Q: What surface does this 91-residue minibinder cover on its target, a bacterial ester cyclase?

Target: MSEQNKQIVRHYFEGLDAQKSPPAEWVTPEFILHIAGSPDMNLNAALEFSVGLVTAVPNLTHPIVELVAEGDKVSYRGRYEGTQSAPYLGAMGPSGVLSATGAGVFRIADGKVAELWIWPDTMTVLQQLGVLPQQG

Starting binder: SFSFFFFLFLFLLAAHNEEAQRFAAENYDDMKEDYKEFKRDLQKYQKKLRNEKDEEEKEELRKKHAASIEKFASKMARFQNEVADIQRRSQ

The two are predicted to dock like this:
């Protein structure tokens, strides 16, 4: 079960990168995305959120650094990598590079992702995309 | 719903510049139709991917789904870049 659940998470990120949105075949219909500091999003809201980010960073990928599985949960450490070619929230970053970290927890049900909590490094992401000022 | 917030966001990008606001208003109907097509395509490909069992057909559907998102995202990027250019020229 632990290795099967890790593989489901690998399929999720592969689909996310290839399809530019949470992959419908790897999430449950009642999928909920929890982004720290933001209101919860159902699948349709998460899809539209993904489009906003892909608009700004069309080559965005989510490399996995580490997966740890227990029961119906998989925790991950990962990255957000890409190059900005359009504004995000009206802003352009100083270098156009997005390279940041994040972590989260997946809940697996019925062989698919039912719930996802993510804690991205929001300060770095927003600074790199020009939404927040850079330090020094 | 998100469709309302999406269009409100387009106008907020241009909110403090009269030329940018006119550009947004002139493109509103086209962007609205593009957004509707994008939503229809999303629903179509999500449904097909959930029901398809053949791996070759699933891969083709994944490519079509990605292409639909890239098409809409590209239109959004061009719109946002033009708004940014208008605002920069007005400085």
């Amino acid at each position: 079960m632990s290795e099967q659940n890790k593989q489901i998470v690998r399929h999720y990120f592969e689909g996310l990168d290839a399809q530019k949105s949470p992959p419908a075949e790897w999430v449950t219909p009642e999928f909920i995305l929890h982004i720290a500091g933001s209101p919860d999003m159902n699948l349709n809201a998460a899809l539209e959120f993904s489009v906003g980010l892909v608009t700004a960073v069309p080559n965005l990928t989510h490399p996995i650094v580490e997966l740890v599985a227990e029961g119906d949960k998989v925790s991950y450490r990962g990255r957000y990598e890409g190059t900005q070619s359009a504004p995000y929230l009206g802003a352009m970053g100083p270098s156009g590079v997005l390279s940041a970290t994040g972590a989260g927890v997946f809940r697996i049900a019925d062989g698919k992702v039912a719930e996802l909590w993510i804690w991205p490094d929001t300060m770095t992401v927003l600074q790199q995309l020009g939404v927040l000022p850079q330090q020094g | 719903s998100f469709s309302f917030f999406f269009f409100l966001f387009l106008f907020l990008l241009a909110a403090h510049n009269e030329e940018a606001q006119r550009f947004a208003a002139e493109n509103y109907d086209d962007m609205k139709e593009d957004y509707k097509e994008f939503k229809r395509d999303l629903q179509k490909y999500q449904k097909k991917l959930r029901n398809e069992k053949d791996e070759e057909e699933k891969e083709e559907l994944r490519k079509k789904h990605a292409a639909s998102i890239e098409k809409f995202a590209s239109k959004m990027a061009r719109f946002q870049n033009e708004v940014a250019d208008i605002q920069r020229r007005s400085q």

A: It covers the target's helical face around Leu47, Glu48 and Val51, the stretch from Gln19 to Pro29, and the loop around Ala86, mostly using its second and third helices. All structures here are models, and every binding outcome is computed from them rather than measured.

Q: Is lysine in place of the binder's His65 a predicted upgrade or downgrade?

A: An upgrade. Histidine hydrogen-bonds to the target's Gln19. Lysine keeps that bond, packs against Gln19, and adds hydrogen bonds to the target's Ser21 and the backbone of Pro22. Its long, flexible chain probably lets the amino group reach oxygens that the ring cannot. This candidate becomes the baseline, the best design so far.

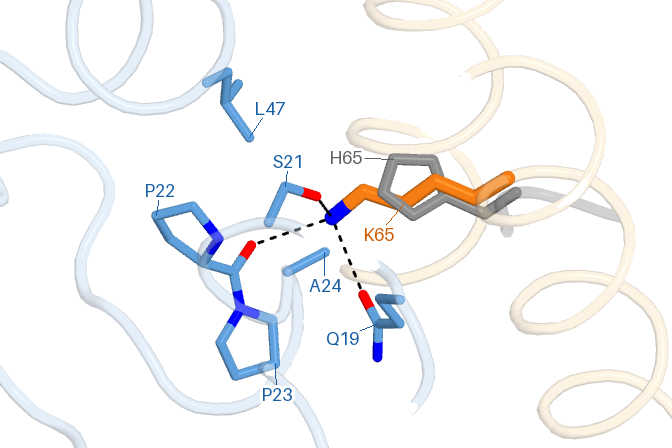
Lysine (orange) replaces His65 (gray) near the target's Gln19, Ser21 and Pro22 (blue). Here and below, any dashes link polar atoms that lie close in one sampled model; some don't hold up in repeat predictions, and the text doesn't count them.

Q: Would I regret ordering arginine in place of Phe7, in the binder's first helix?

A: Not really; predicted binding is about the same. Neither side chain makes steady contact with the target, which may explain why such different chemistry matters so little. The baseline stays.

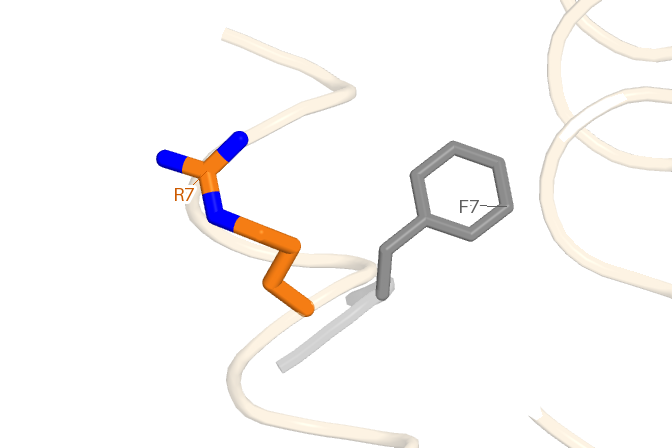
Arginine replaces Phe7, with no target residue close enough to show.

Q: Would histidine in place of Gln43, lysine in place of Arg50 and serine in place of Glu70 be expected to raise or lower binding?

A: Lower it, most likely. Histidine loses the glutamine's hydrogen bond to the target's Asn44, position 50 shifts from the target's Pro29 to Ala24, and the short serine scarcely reaches the target's Lys20. Any of these could contribute, and none is kept.

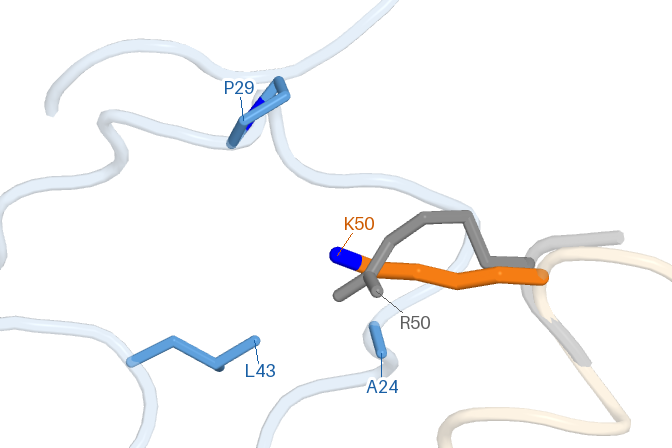
Lysine replaces Arg50 near the target's Ala24, Pro29 and Leu43.

Q: How do lysine in place of Arg22 and leucine in place of Lys58 alter the binder's recognition of the target?

A: Predicted recognition improves. Neither position touches the target steadily in the baseline or the candidate. The binder's Tyr35 regains packing against the target's Glu48, but the contacts offer no direct explanation. Both substitutions join the baseline.

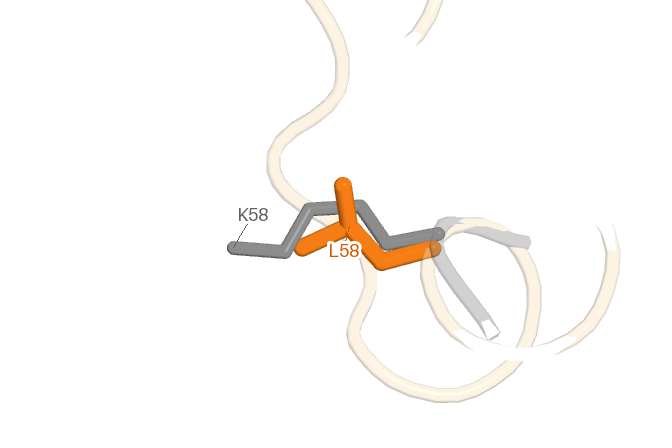
Leucine replaces Lys58, with no target residue within drawing range.

Q: Is tryptophan in place of Phe38, with glutamine in place of Lys65, an upgrade or a downgrade?

A: A large predicted downgrade, so the baseline stands. Tryptophan keeps the packing on the target's Val51 and adds Glu48. Glutamine still rests against the target's Gln19 but loses the lysine's hydrogen bonds. That loss is a plausible cause, though the bulkier ring could also contribute.

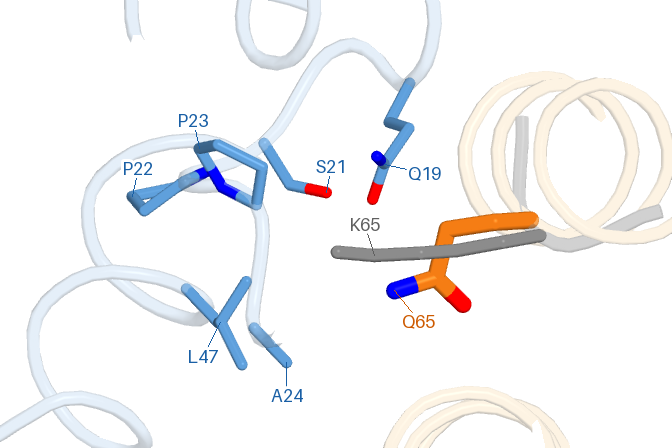
Glutamine replaces Lys65 beside the target's Gln19, Ser21 and Pro22.

Q: Would I regret ordering alanine in place of Gln43, phenylalanine in place of Glu70, glutamate in place of Gln80 and arginine in place of Asn81?

A: Probably; predicted binding gets much worse. Alanine cannot hydrogen-bond to the target's Asn44. Phenylalanine packs on the target's Lys20, Val54 and Pro58 but gives up the salt bridge that Glu70 makes with Lys20 in this baseline. Glu80 only grazes the target's Pro87, while Arg81 preserves the asparagine's contacts. The lost polar pairings may matter, but the effects cannot be separated. All are dropped.

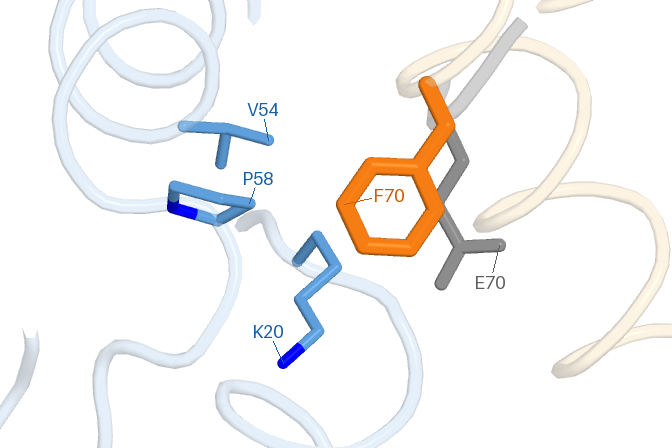
Phenylalanine replaces Glu70 near the target's Lys20, Val54 and Pro58.

Q: Should arginine in place of Phe7, methionine in place of Leu42 and lysine in place of Arg89 raise or lower binding?

A: Raise it, the predictions suggest. Binder positions 7 and 89 make no steady contact before or after. Methionine, in the second helix, packs on the target's Leu47 as leucine does. Nearby, the binder's Phe38 gains contact with Leu47, and its Gln46 moves from there to the target's Leu43. Flexible methionine may let this hydrophobic patch settle better, though it is not tested alone. All three carry forward.

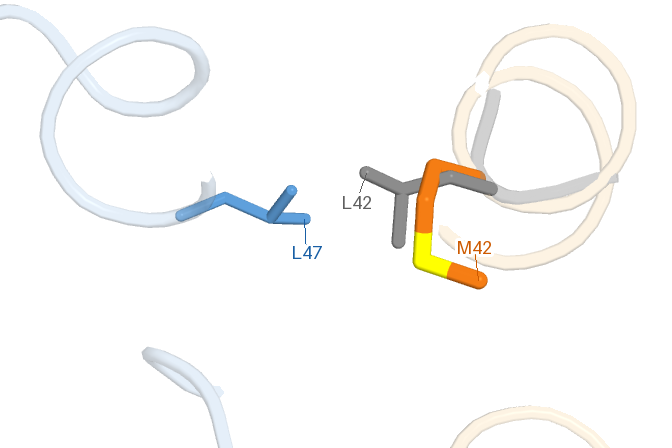
Methionine replaces Leu42 against the target's Leu47.

Q: How do histidine in place of Lys65 and tryptophan in place of Gln80 alter recognition?

A: Predicted recognition worsens sharply. Histidine only brushes the target's Gln19 and Ser21, losing the lysine's hydrogen bonds, while tryptophan packs on the target's Pro87 as glutamine does. The earlier single substitution at 65 makes histidine the likelier cause, without clearing tryptophan. Neither is kept.

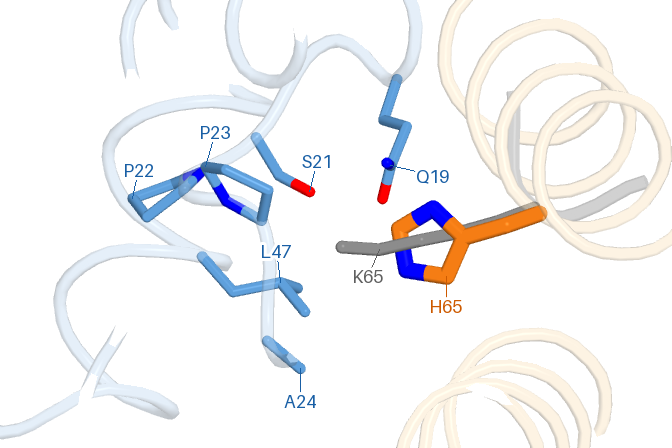
Histidine replaces Lys65 near the target's Gln19, Ser21 and Pro22.

Q: Is arginine in place of the binder's Gln21 an upgrade or a downgrade?

A: Neither; a predicted sideways move. This second-helix position has no steady target contact either way, so the added charge apparently finds no partner. The baseline is unchanged.

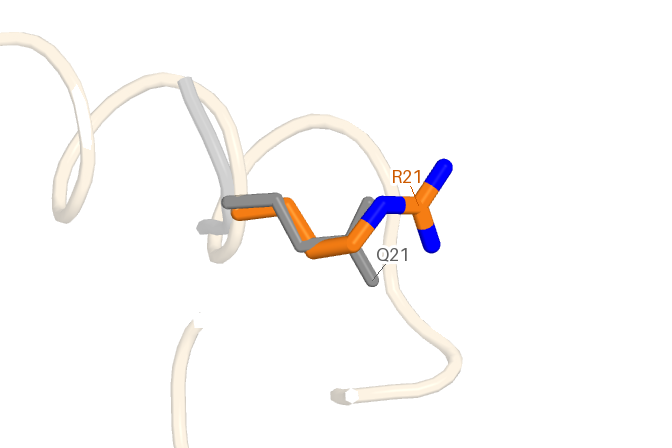
Arginine replaces Gln21, with no target residue near enough to draw.

Q: Would I regret ordering leucine in place of Phe38 and valine in place of Ala77?

A: Probably; modelled binding falls steeply. Phenylalanine spans the target's Leu47 and Val51, whereas the smaller leucine reaches only Val51. Valine packs on the target's Ala86, which alanine hardly touches, but the binder's Asn81 loses its own packing there. Thinner hydrophobic cover or crowding at the loop could be responsible. The baseline holds.

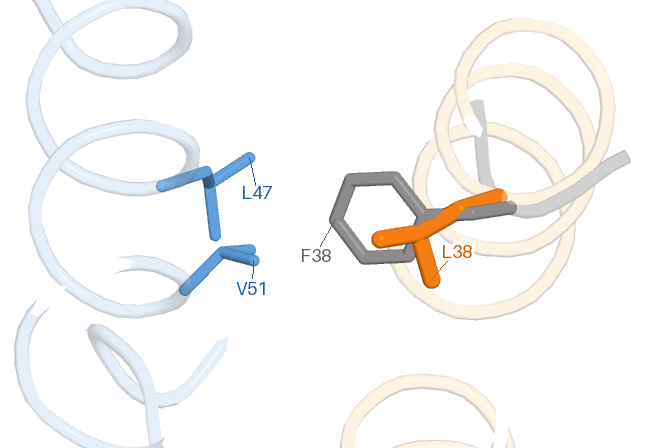
Leucine replaces Phe38 near the target's Leu47 and Val51.

Q: Would alanine in place of Val83 be expected to raise or lower binding?

A: Neither; it would likely leave binding unchanged. This third-helix position lacks steady target contact with either residue, so trimming it presumably costs no packing at the interface. Valine stays.

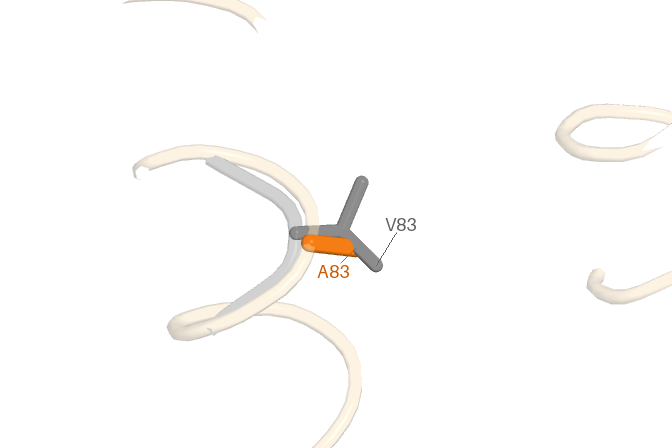
Alanine replaces Val83, with no target residue close enough to appear.

Q: How do lysine in place of Leu49, glutamate in place of Ala73 and valine in place of Asn81 alter recognition?

A: Predicted recognition is far worse, and no reliable bound arrangement emerges. In the baseline, Leu49 packs on the target's Glu25, Ala73 sits against its Thr55, and Asn81 hydrogen-bonds to its Ser85 backbone. A larger, charged residue at 73 may fit poorly, but the new contacts are unknown. The candidate is set aside.

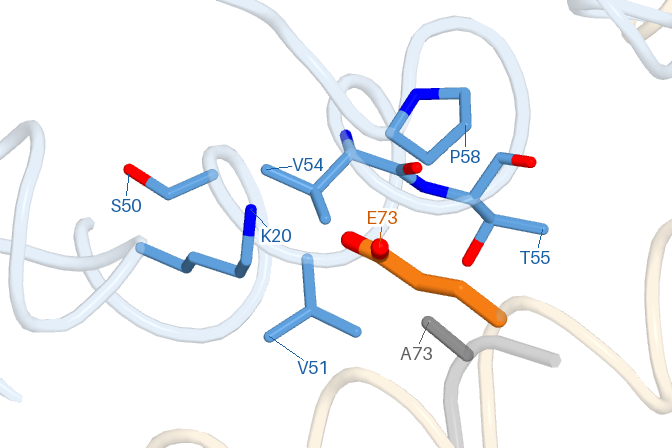
Glutamate replaces Ala73 near the target's Val51, Val54 and Thr55, with the candidate laid onto the baseline's pose.

Q: Is tyrosine in place of Glu70 an upgrade or a downgrade?

A: A predicted downgrade. Tyrosine packs on the target's Lys20, Val54 and Pro58 and hydrogen-bonds to Lys20 and the Pro58 backbone. However, the salt bridge to Lys20 disappears, as does the packing of the binder's Ile69 on the target's Val51. The charge pairing seems more valuable than the extra contact, consistent with the serine and phenylalanine candidates. Glutamate stays.

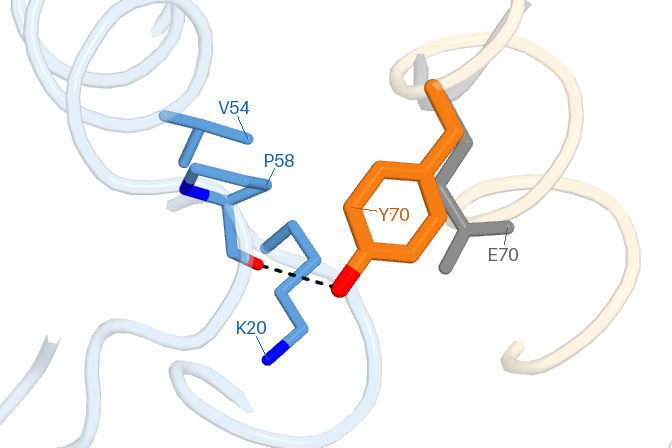
Tyrosine replaces Glu70 beside the target's Lys20, Val54 and Pro58.

Q: Would I regret ordering threonine in place of Phe11, valine in place of Ala20, phenylalanine in place of Arg50 and valine in place of Ile69?

A: No, predicted binding improves. Thr11 gives up packing on the target's Leu89 and Gly90, and binder position 20 remains out of contact. Phe50 trades the arginine's contacts with the target's Ala24 and Val27 backbone for packing on Pro29. Val69 keeps the target's Lys20 but releases Val51, which the binder's Phe4 now touches. An aromatic ring suits proline, and removing a positive charge near the target's Lys112 may help, though no substitution can be credited alone. All four enter the baseline.

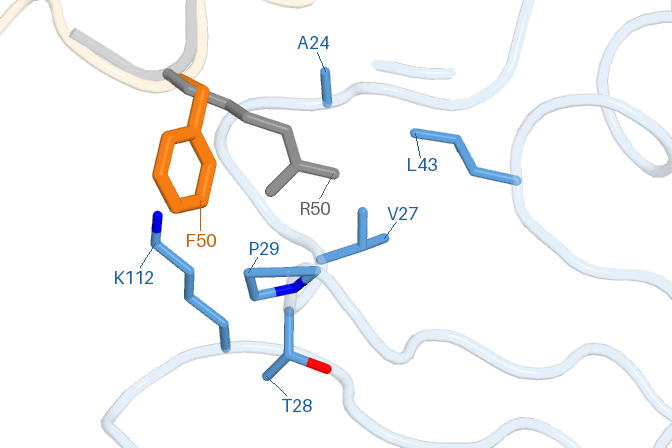
Phenylalanine replaces Arg50 near the target's Ala24, Val27, Pro29 and Lys112.

Q: Should phenylalanine in place of Met42, leucine in place of Phe50, phenylalanine in place of Met76 and arginine in place of Asn81 raise or lower binding?

A: Lower it greatly, by prediction. Phe42 still packs on the target's Leu47, and Phe76 gains firmer contact with its Thr55. Leu50 leaves the target's Pro29 for Glu25, while Arg81 keeps the bond to its Ser85 but loses Ala86. The binder's Phe4 also loses its packing on the target's helix, perhaps displaced by the new rings. None is kept.

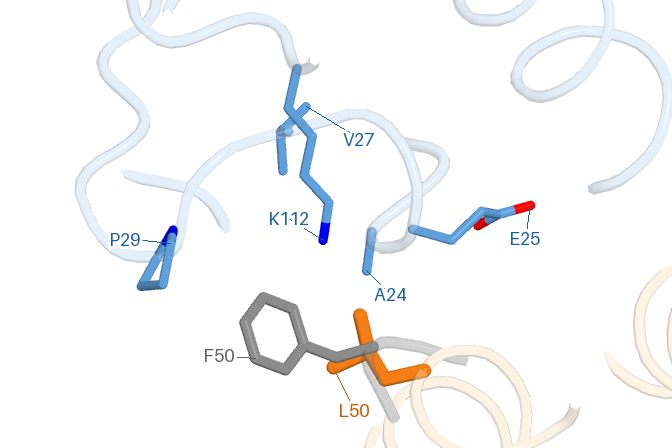
Leucine replaces Phe50 near the target's Ala24, Glu25 and Pro29.

Q: How do leucine in place of Asn81 and threonine in place of the binder's Ser90 alter recognition?

A: Predicted recognition is essentially unchanged. Leucine loses the hydrogen bond to the target's Ser85 backbone but packs on Pro87 as well as Ala86, possibly an even trade. Binder position 90 makes no steady contact either way. The baseline remains.

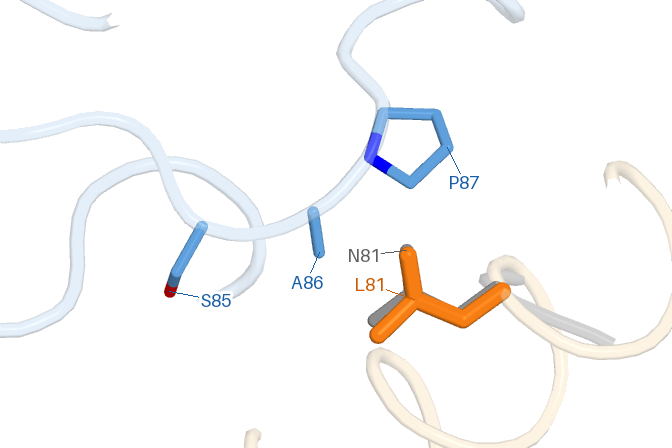
Leucine replaces Asn81 beside the target's Ser85, Ala86 and Pro87.

Q: Is it an upgrade or a downgrade to put glutamate in place of Phe4, methionine in place of Phe38, tyrosine in place of Leu49 and tryptophan in place of Val69?

A: A large predicted downgrade, with no trustworthy pose to read contacts from. The candidate removes the rings covering the target's Leu47, Val51, Gly52 and Thr55, and adds bulk where Leu49 meets the target's Ala24 and Glu25 and where Val69 meets its Lys20. Lost packing and crowding are both plausible. The baseline stands.

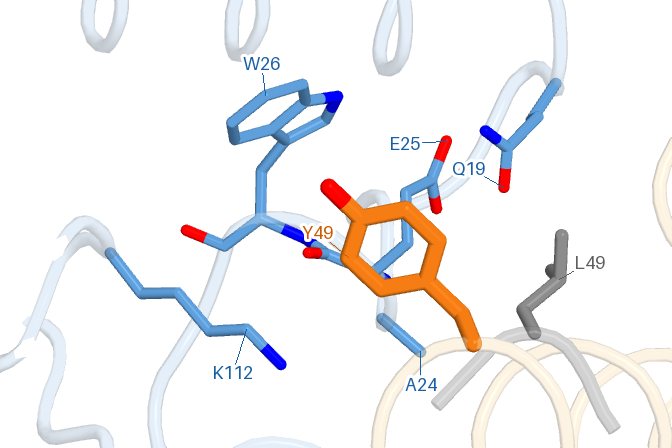
Tyrosine replaces Leu49 near the target's Ala24 and Glu25, with the candidate laid onto the baseline's pose.

Q: Which design is best overall?

A: The one carrying Arg7, Thr11, Val20, Lys22, Met42, Phe50, Leu58, Lys65, Val69 and Lys89. It is predicted to bind far better than the start, with a confidently modelled interface.

Final binder: SFSFFFRLFLTLLAAHNEEVQKFAAENYDDMKEDYKEFKRDMQKYQKKLFNEKDEEELEELRKKKAASVEKFASKMARFQNEVADIQRKSQ

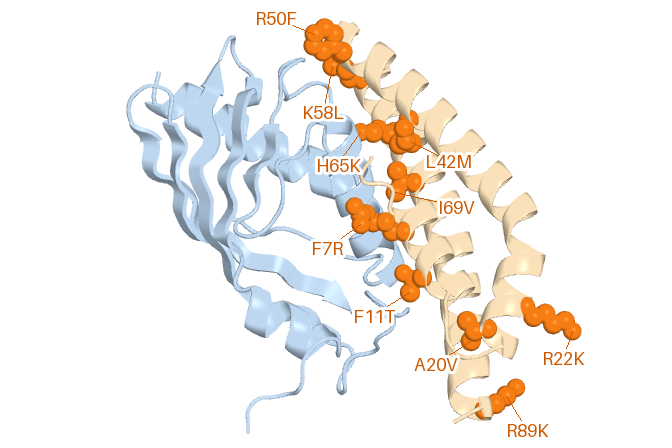
The final complex shows the target in pale blue, the binder in pale orange, and side chains that differ from the start as orange spheres.

Q: What does this target want from a binder?

A: The predictions most clearly favor lysine at binder position 65, hydrogen-bonding to the target's Gln19, Ser21 and Pro22, and glutamate at 70, pairing with its Lys20. Less certainly, since the evidence comes from combined substitutions, they favor hydrophobic cover: Phe4, Phe38 and Met42 over the target's Leu47-to-Thr55 face, Phe50 on its Pro29, Leu49 by its Ala24 and Glu25, and small residues at 69 and 73. Binder position 81 accepts asparagine or leucine, and the changes tried at 7, 21 and 83 matter little. The predictions argue against shortening Lys65, removing the charge at 70, or assuming that a bigger ring with more contacts makes a better interface.